User: The target is dihydrofolate reductase from Pseudomonadota, the enzyme that reduces dihydrofolate to tetrahydrofolate.

Its sequence: MTLPLILVVAVADNGVIGRDNRLLWRLRTDLKRFRELTWGKPMIMGRKTFESIGKPLPGRATIVLTREPGFSAEGVHVARGWDEAVAMGQEIAVRMGADAVAVAGGAEIYALALPHVARIHLTQVHTAPEGDAIFPDFDRSAFTETRRSEHPKGADDEHPFTFIDFERRSRSRQG

The starting minibinder, 64 residues long: MSEEEKEKEVAKKEEPILKEILKVLKKLQKKMKEEGVKDKKLIKKVENKKRYVERKITFIEISF

Co-folded model of the target and the binder:
Amino acid sequence: MTLPLILVVAVADNGVIGRDNRLLWRLRTDLKRFRELTWGKPMIMGRKTFESIGKPLPGRATIVLTREPGFSAEGVHVARGWDEAVAMGQEIAVRMGADAVAVAGGAEIYALALPHVARIHLTQVHTAPEGDAIFPDFDRSAFTETRRSEHPKGADDEHPFTFIDFERRSRSRQG
Amino acid sequence: MSEEEKEKEVAKKEEPILKEILKVLKKLQKKMKEEGVKDKKLIKKVENKKRYVERKITFIEISF
């Protein structure tokens, strides 16, 4: 039995998730939530997302999915295609005792993952910055919203935000 | 003390300092804009230092 993929994303009201190596916002509350959701799991990400973090996050196993020839980094697993990344994630999750494989940006990685993920943990950041990376559209009718939690701007949060969780609907009786 | 525990302790001491540095860099960037500073190398240098500090804070907050 394969473990579920879970997608974790923070997206602005205008759909922006990134801008050319710039941090669009810093939300301490969301970073803590990201840590909690990904802890003890393998995590698939793109090269640019990895480089913006700078090094592998402790307590997670980092898988970088990239077409860049010869890319390598200390403490990082490298995959060259989506199927390889998922297979690698499944193997590592079993070794770690994890209950899921996490997916973290960027836009290209999200687009590859969205058709396959069981859950989406979305942070709606209430701002509309300029940006060049957009969260891909996905078929919301394929998911049920299971949690919504509105958060005012906290002491270390630059914007108000809303946590929204989605779970993919069962395929067995729905056409 | 394990290496991971040592890193966590250093991060706890570093984070408030980095946050103060970030505040100073943001104020500097705002002041440069208000004063009409046009030196592209200086503008980029300040932006790069700000991004570096932001990434360090972010790394601490999602790590520990």

What is the site like?

Reply: The target offers a hydrophobic patch, formed by Leu23, Leu31, Phe34, Ile53 and Leu57, with basic residues such as Arg22, Arg26, Arg28 and Arg35 nearby. The binder meets it mainly through its second helix. All structures and binding outcomes here are computer predictions, not measurements.

User: What does E54D do in the first trial?

Reply: Binder Glu54, in the second helix, rests against target Leu23. Shortening it is predicted to leave binding about the same. Asp54 trades that contact for a salt bridge to target Arg26, but lies near the target's acidic Glu158, so gains and losses may cancel. The starting design remains the current lead.

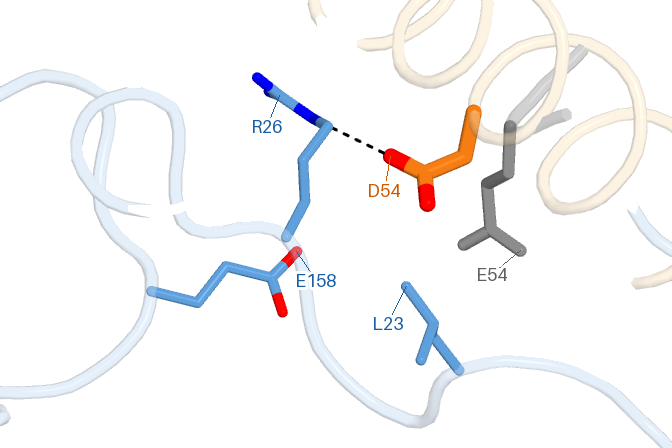
E54D beside target Leu23, Arg26 and Glu158, with the old side chain gray, the new one orange and target residues blue. Throughout, dashed lines are the polar contacts of just the one model drawn; a bond that most other predictions lack is treated as absent in the text.

User: And R51S/E61S/S63I?

Reply: Along the binder's second helix, Arg51 touches target Arg22, Glu61 lies against target Arg28 and Leu31, and Ser63 meets target Pro58 and has a backbone hydrogen bond to Arg35. The combination is predicted to impair binding. No reliable bound arrangement emerges, perhaps because the two serines offer less surface, though no single change can be blamed.

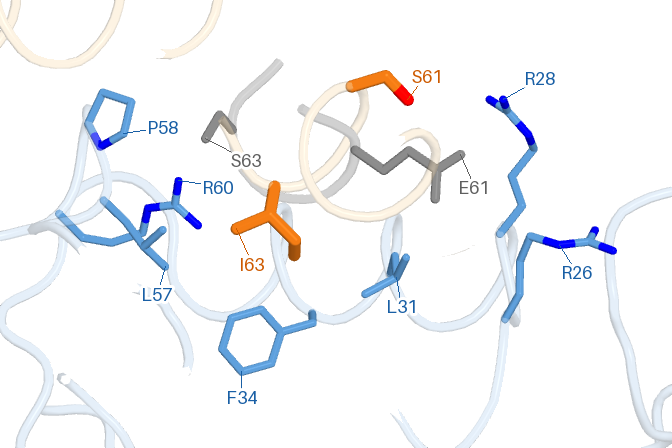
S63I and E61S among target residues including Arg28, Leu31 and Pro58.

User: What about I57W?

Reply: Binder Ile57 leans on target Arg26. Tryptophan here is predicted to impair binding. It still touches Arg26, and two like-charge encounters elsewhere disappear, so the contacts do not explain the decline.

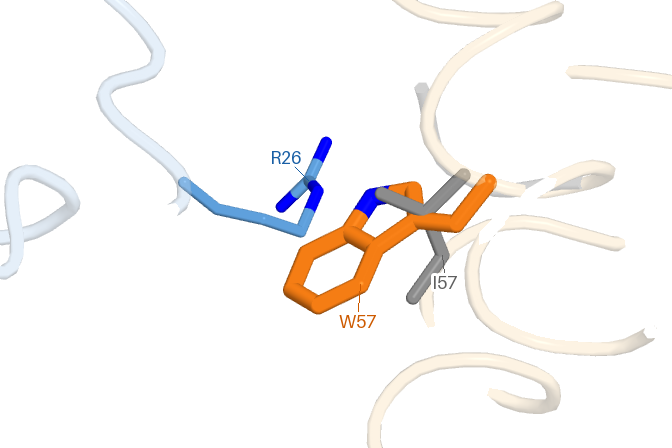
I57W next to target Arg26.

User: How does F59Q fare?

Reply: Binder Phe59 sits against target Ile53, Lys55 and Leu57. Predicted binding hardly moves, and the current lead keeps phenylalanine. Gln59 hydrogen-bonds to the backbone of target Ile53, and binder Arg55 to that of target Glu51, which may compensate for the lost packing.

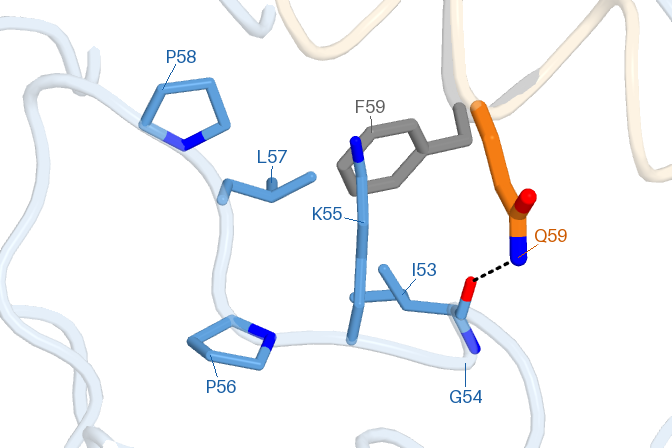
F59Q alongside the target stretch from Ile53 to Pro58.

User: What happens with E61W/I62V/S63Y?

Reply: Binder Ile62 nestles against target Leu31, Phe34 and Leu57, with a backbone hydrogen bond to Arg60, while its neighbours touch target Arg28, Leu31, Arg35 and Pro58. Replacing all three is predicted to impair binding. The binder's placement becomes uncertain; possibly two large rings flanking a shorter side chain fit this surface poorly.

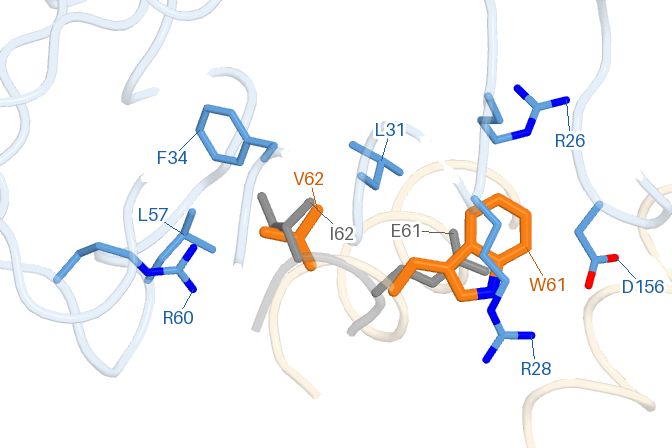
I62V and E61W with target residues including Arg28, Leu31, Phe34 and Leu57.

User: And K26R/F64Q?

Reply: Lys26, in the binder's first helix, forms a salt bridge with target Glu158 and lies near target Arg26. The binder's terminal Phe64 only grazes target Arg35. This pair is predicted to impair binding, and there is no dependable structure to show why.

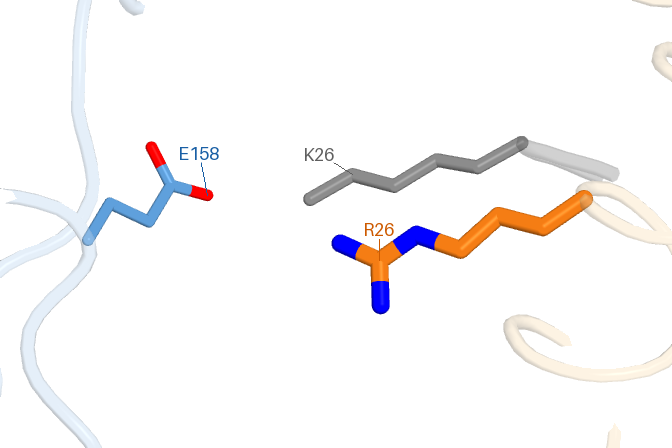
K26R near target Glu158.

User: What does S63V/F64S do?

Reply: Binder Ser63 contacts target Pro58 and Arg35, and binder Phe64 brushes that same arginine. The changes are predicted to impair binding severely. No clear docking position remains. Valine's branched side chain might disturb the end of the helix, but its effect cannot be separated from losing the phenylalanine.

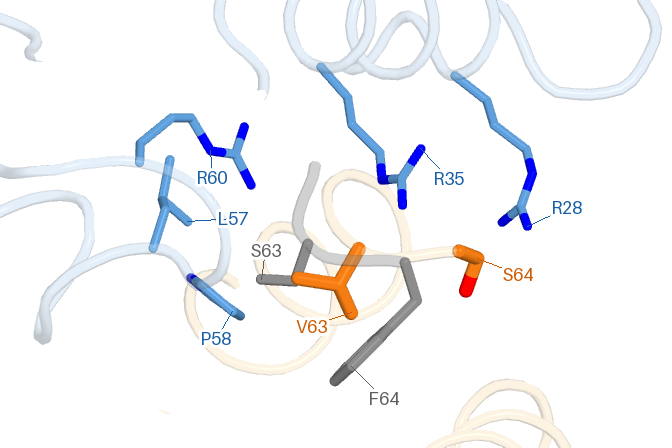
S63V and F64S with target residues including Arg35, Pro58 and Arg60.

User: How about T58W/I62Y?

Reply: Binder Thr58 and Ile62 both touch target Leu31, and Ile62 also reaches target Phe34 and Leu57. Together, the replacements are predicted to impair binding. The complex is poorly defined, plausibly because two bulky rings one helical turn apart crowd the hydrophobic patch.

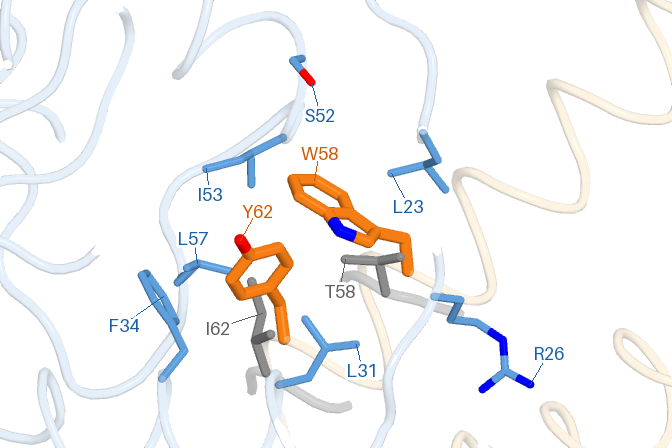
I62Y and T58W amid target residues including Leu23, Leu31, Phe34 and Leu57.

User: What comes of E47D?

Reply: Glu47, in the binder's second helix, has no consistent contact with the target. Binding is predicted to stay much as it is. Asp47 finds no steady partner either, and the change is not kept.

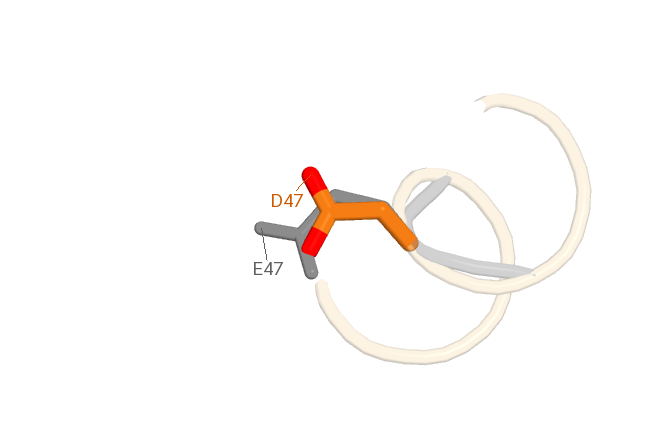
E47D, with the old binder overlaid on the new pose and no target residue near enough to draw.

User: And K19R?

Reply: Lys19, in the binder's first helix, pairs with target Asp156 but sits close to target Arg28. Although it preserves the charge, the swap is predicted to impair binding. No trustworthy placement results. One possibility is that a larger positive group is harder to accommodate beside the target's arginines.

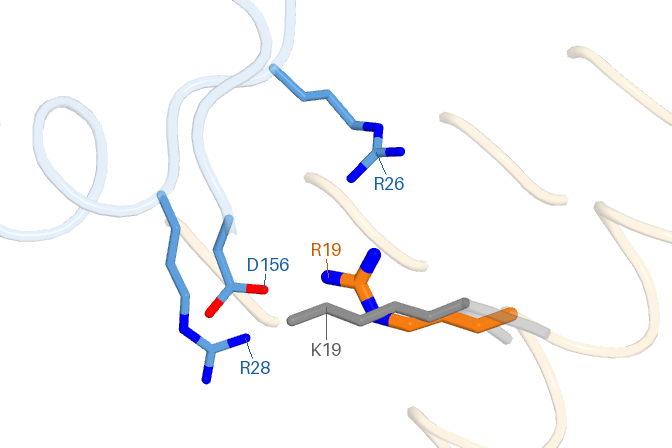
K19R near target Arg26, Arg28 and Asp156.

User: What about E4T/R51Y/S63Q?

Reply: Binder Glu4, early in the first helix, skims target Trp39 and Pro58. Binder Arg51 meets target Arg22, and binder Ser63 meets target Arg35 and Pro58. This trio is predicted to impair binding, leaving the geometry unsettled. Every combination so far that replaces Ser63 fares worse, which hints that serine suits this spot, but none tests it alone.

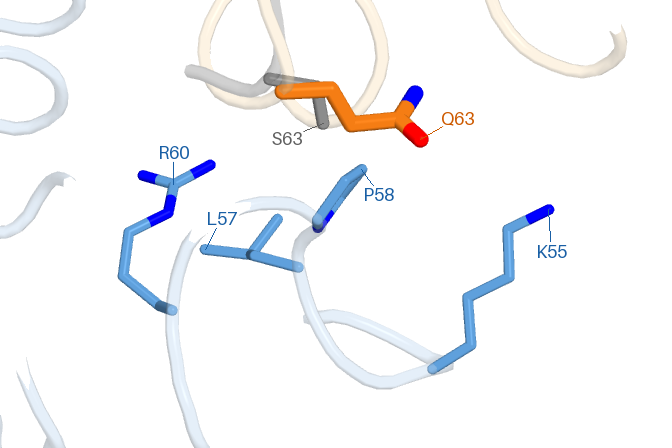
S63Q beside target Lys55, Leu57, Pro58 and Arg60.

User: How does K26R/R51K/E54Q turn out?

Reply: Binder Lys26, Arg51 and Glu54 contact target Glu158, Arg22 and Leu23, respectively. Conservative as they look, these changes are predicted to impair binding. Without a credible bound structure, the cause is unclear. The starting design is still the current lead.

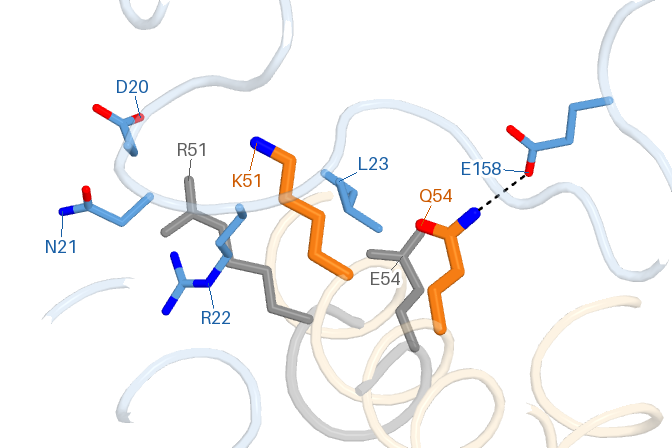
R51K and E54Q with target residues including Arg22, Leu23 and Glu158.

User: What does I62M do?

Reply: Binder Ile62 lies against target Leu31, Phe34 and Leu57. Methionine is predicted to improve binding, and this design becomes the current lead. Met62 keeps those contacts and the backbone hydrogen bond to target Arg60, and also reaches target Ile53. Its longer, flexible, unbranched chain probably fills the hydrophobic patch more completely.

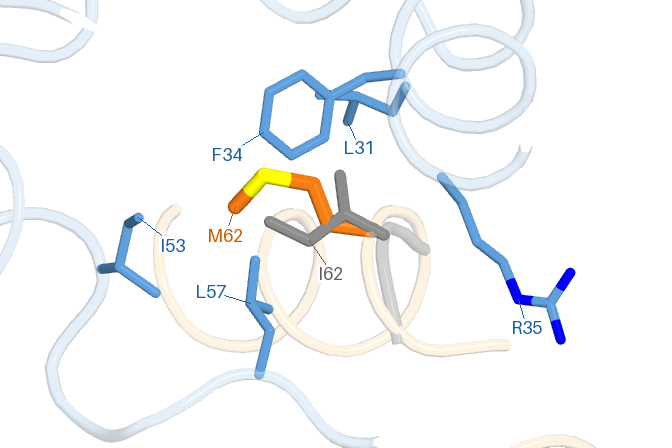
I62M among target Leu31, Phe34, Arg35, Ile53 and Leu57.

User: And E4Y/K19E?

Reply: In the current lead, Glu4 lightly touches target Trp39 and Gly59, while Lys19 pairs with target Asp156 but faces target Arg26 and Arg28. The two changes are predicted to improve binding, and both carry forward. Tyr4 settles against target Trp39 and Pro58, Glu19 forms a salt bridge with target Arg26, and binder Glu15 gains one with target Arg28. Aromatic packing and turning repulsion into attraction could both help, though their shares are unknown.

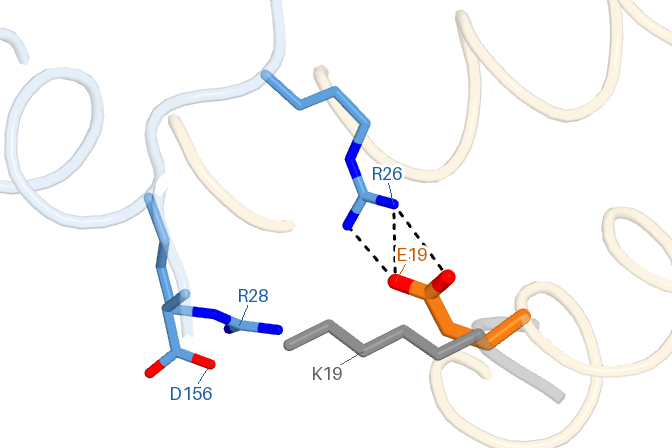
K19E near target Arg26, Arg28 and Asp156.

User: What happens with E47D/R51H/T58V?

Reply: Binder Glu47 lacks a steady partner, binder Arg51 presses against the like-charged target Arg22, and binder Thr58 touches target Leu31. This set is predicted to improve binding and joins the current lead. Target Arg22 now makes a salt bridge with Asp47 and a hydrogen bond with His51, which also lies against it. Val58 contacts target Leu23, Arg26 and Leu31. Since E47D alone makes little difference in the starting design, aspartate may help only once Arg51 is gone, or the gain may come from the other changes.

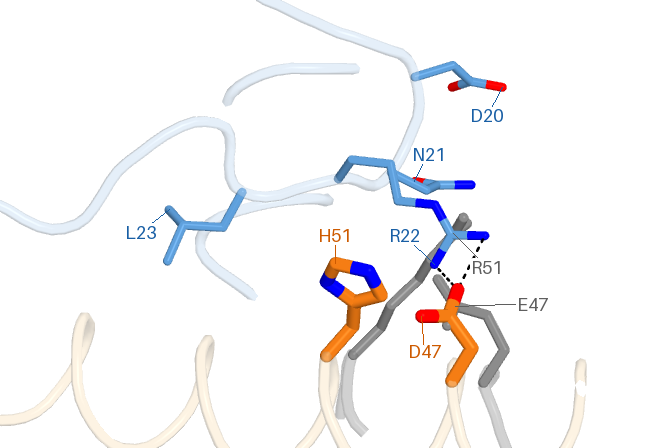
R51H and E47D beside target Asp20, Asn21, Arg22 and Leu23.

User: How about Y4V/E61Q?

Reply: Binder Tyr4 rests on target Trp39 and Pro58. Binder Glu61 now has salt bridges to target Arg26 and Arg28, packing against Arg28 and Leu31, and a backbone hydrogen bond to Arg35. Changing both is predicted to impair binding, so the current lead stands. Val4 makes no steady contact, and Gln61 keeps the packing and hydrogen-bonds to Arg26 but loses the salt bridges and the backbone bond. Either change could account for the decline.

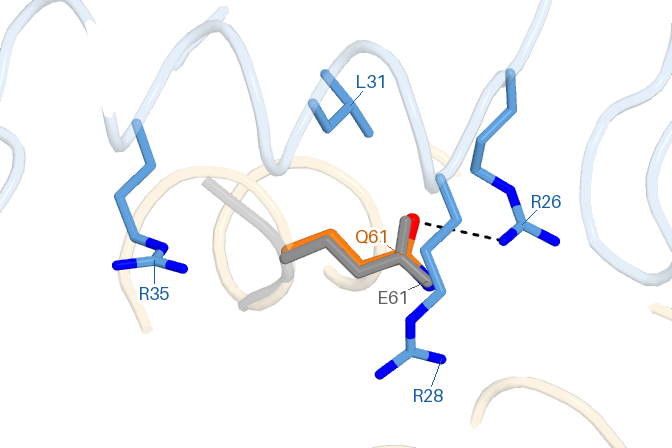
E61Q with target Arg26, Arg28, Leu31 and Arg35.

User: And E54P/E61D?

Reply: Binder Glu54 touches target Leu23, and binder Glu61 engages target Arg26, Arg28, Leu31 and Arg35. The pair is predicted to impair binding greatly and is dropped. The binder cannot be placed with confidence. Proline may disrupt the second helix, and aspartate may be too short to reach both salt-bridge partners.

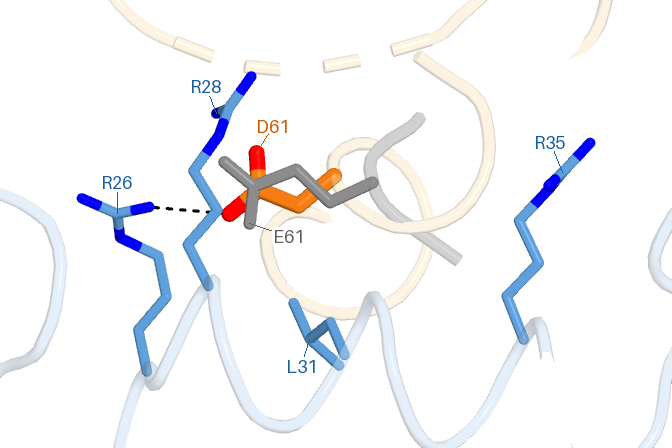
E61D with target Arg26, Arg28, Leu31 and Arg35.

User: Which design is best overall?

Reply: The one carrying E4Y/K19E/E47D/R51H/T58V/I62M. It is predicted to bind far better than the start, and its interface is modelled with confidence.

Its sequence: MSEYEKEKEVAKKEEPILEEILKVLKKLQKKMKEEGVKDKKLIKKVDNKKHYVERKIVFIEMSF

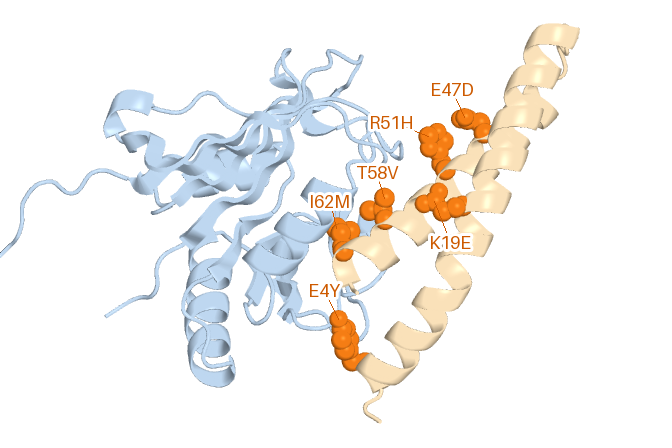
The whole final complex, with the target pale blue, the binder pale orange and side chains that differ from the start as orange spheres.

User: What does this target want from a binder?

Reply: The predictions favor a helix that lays hydrophobic side chains on the target's patch: binder Met62 against target Leu31, Phe34, Ile53 and Leu57, supported by binder Val58 and Phe59, although glutamine is tolerated at 59.

Around the patch, they favor acidic or hydrogen-bonding partners for the target's arginines: binder Glu61 for Arg26 and Arg28, Glu19 for Arg26, and Asp47 with His51 for Arg22. Binder Tyr4 adds an aromatic contact with target Trp39 and Pro58. These preferences rest on combined changes, so each is less certain than that for Met62.

In the binder, the predictions disfavor arginine at 19 and tryptophan at 57. With the same caution about combinations, they also argue against paired large rings at 58 and 62, proline within the second helix, and replacing Lys26, Glu61, Ser63 or Phe64.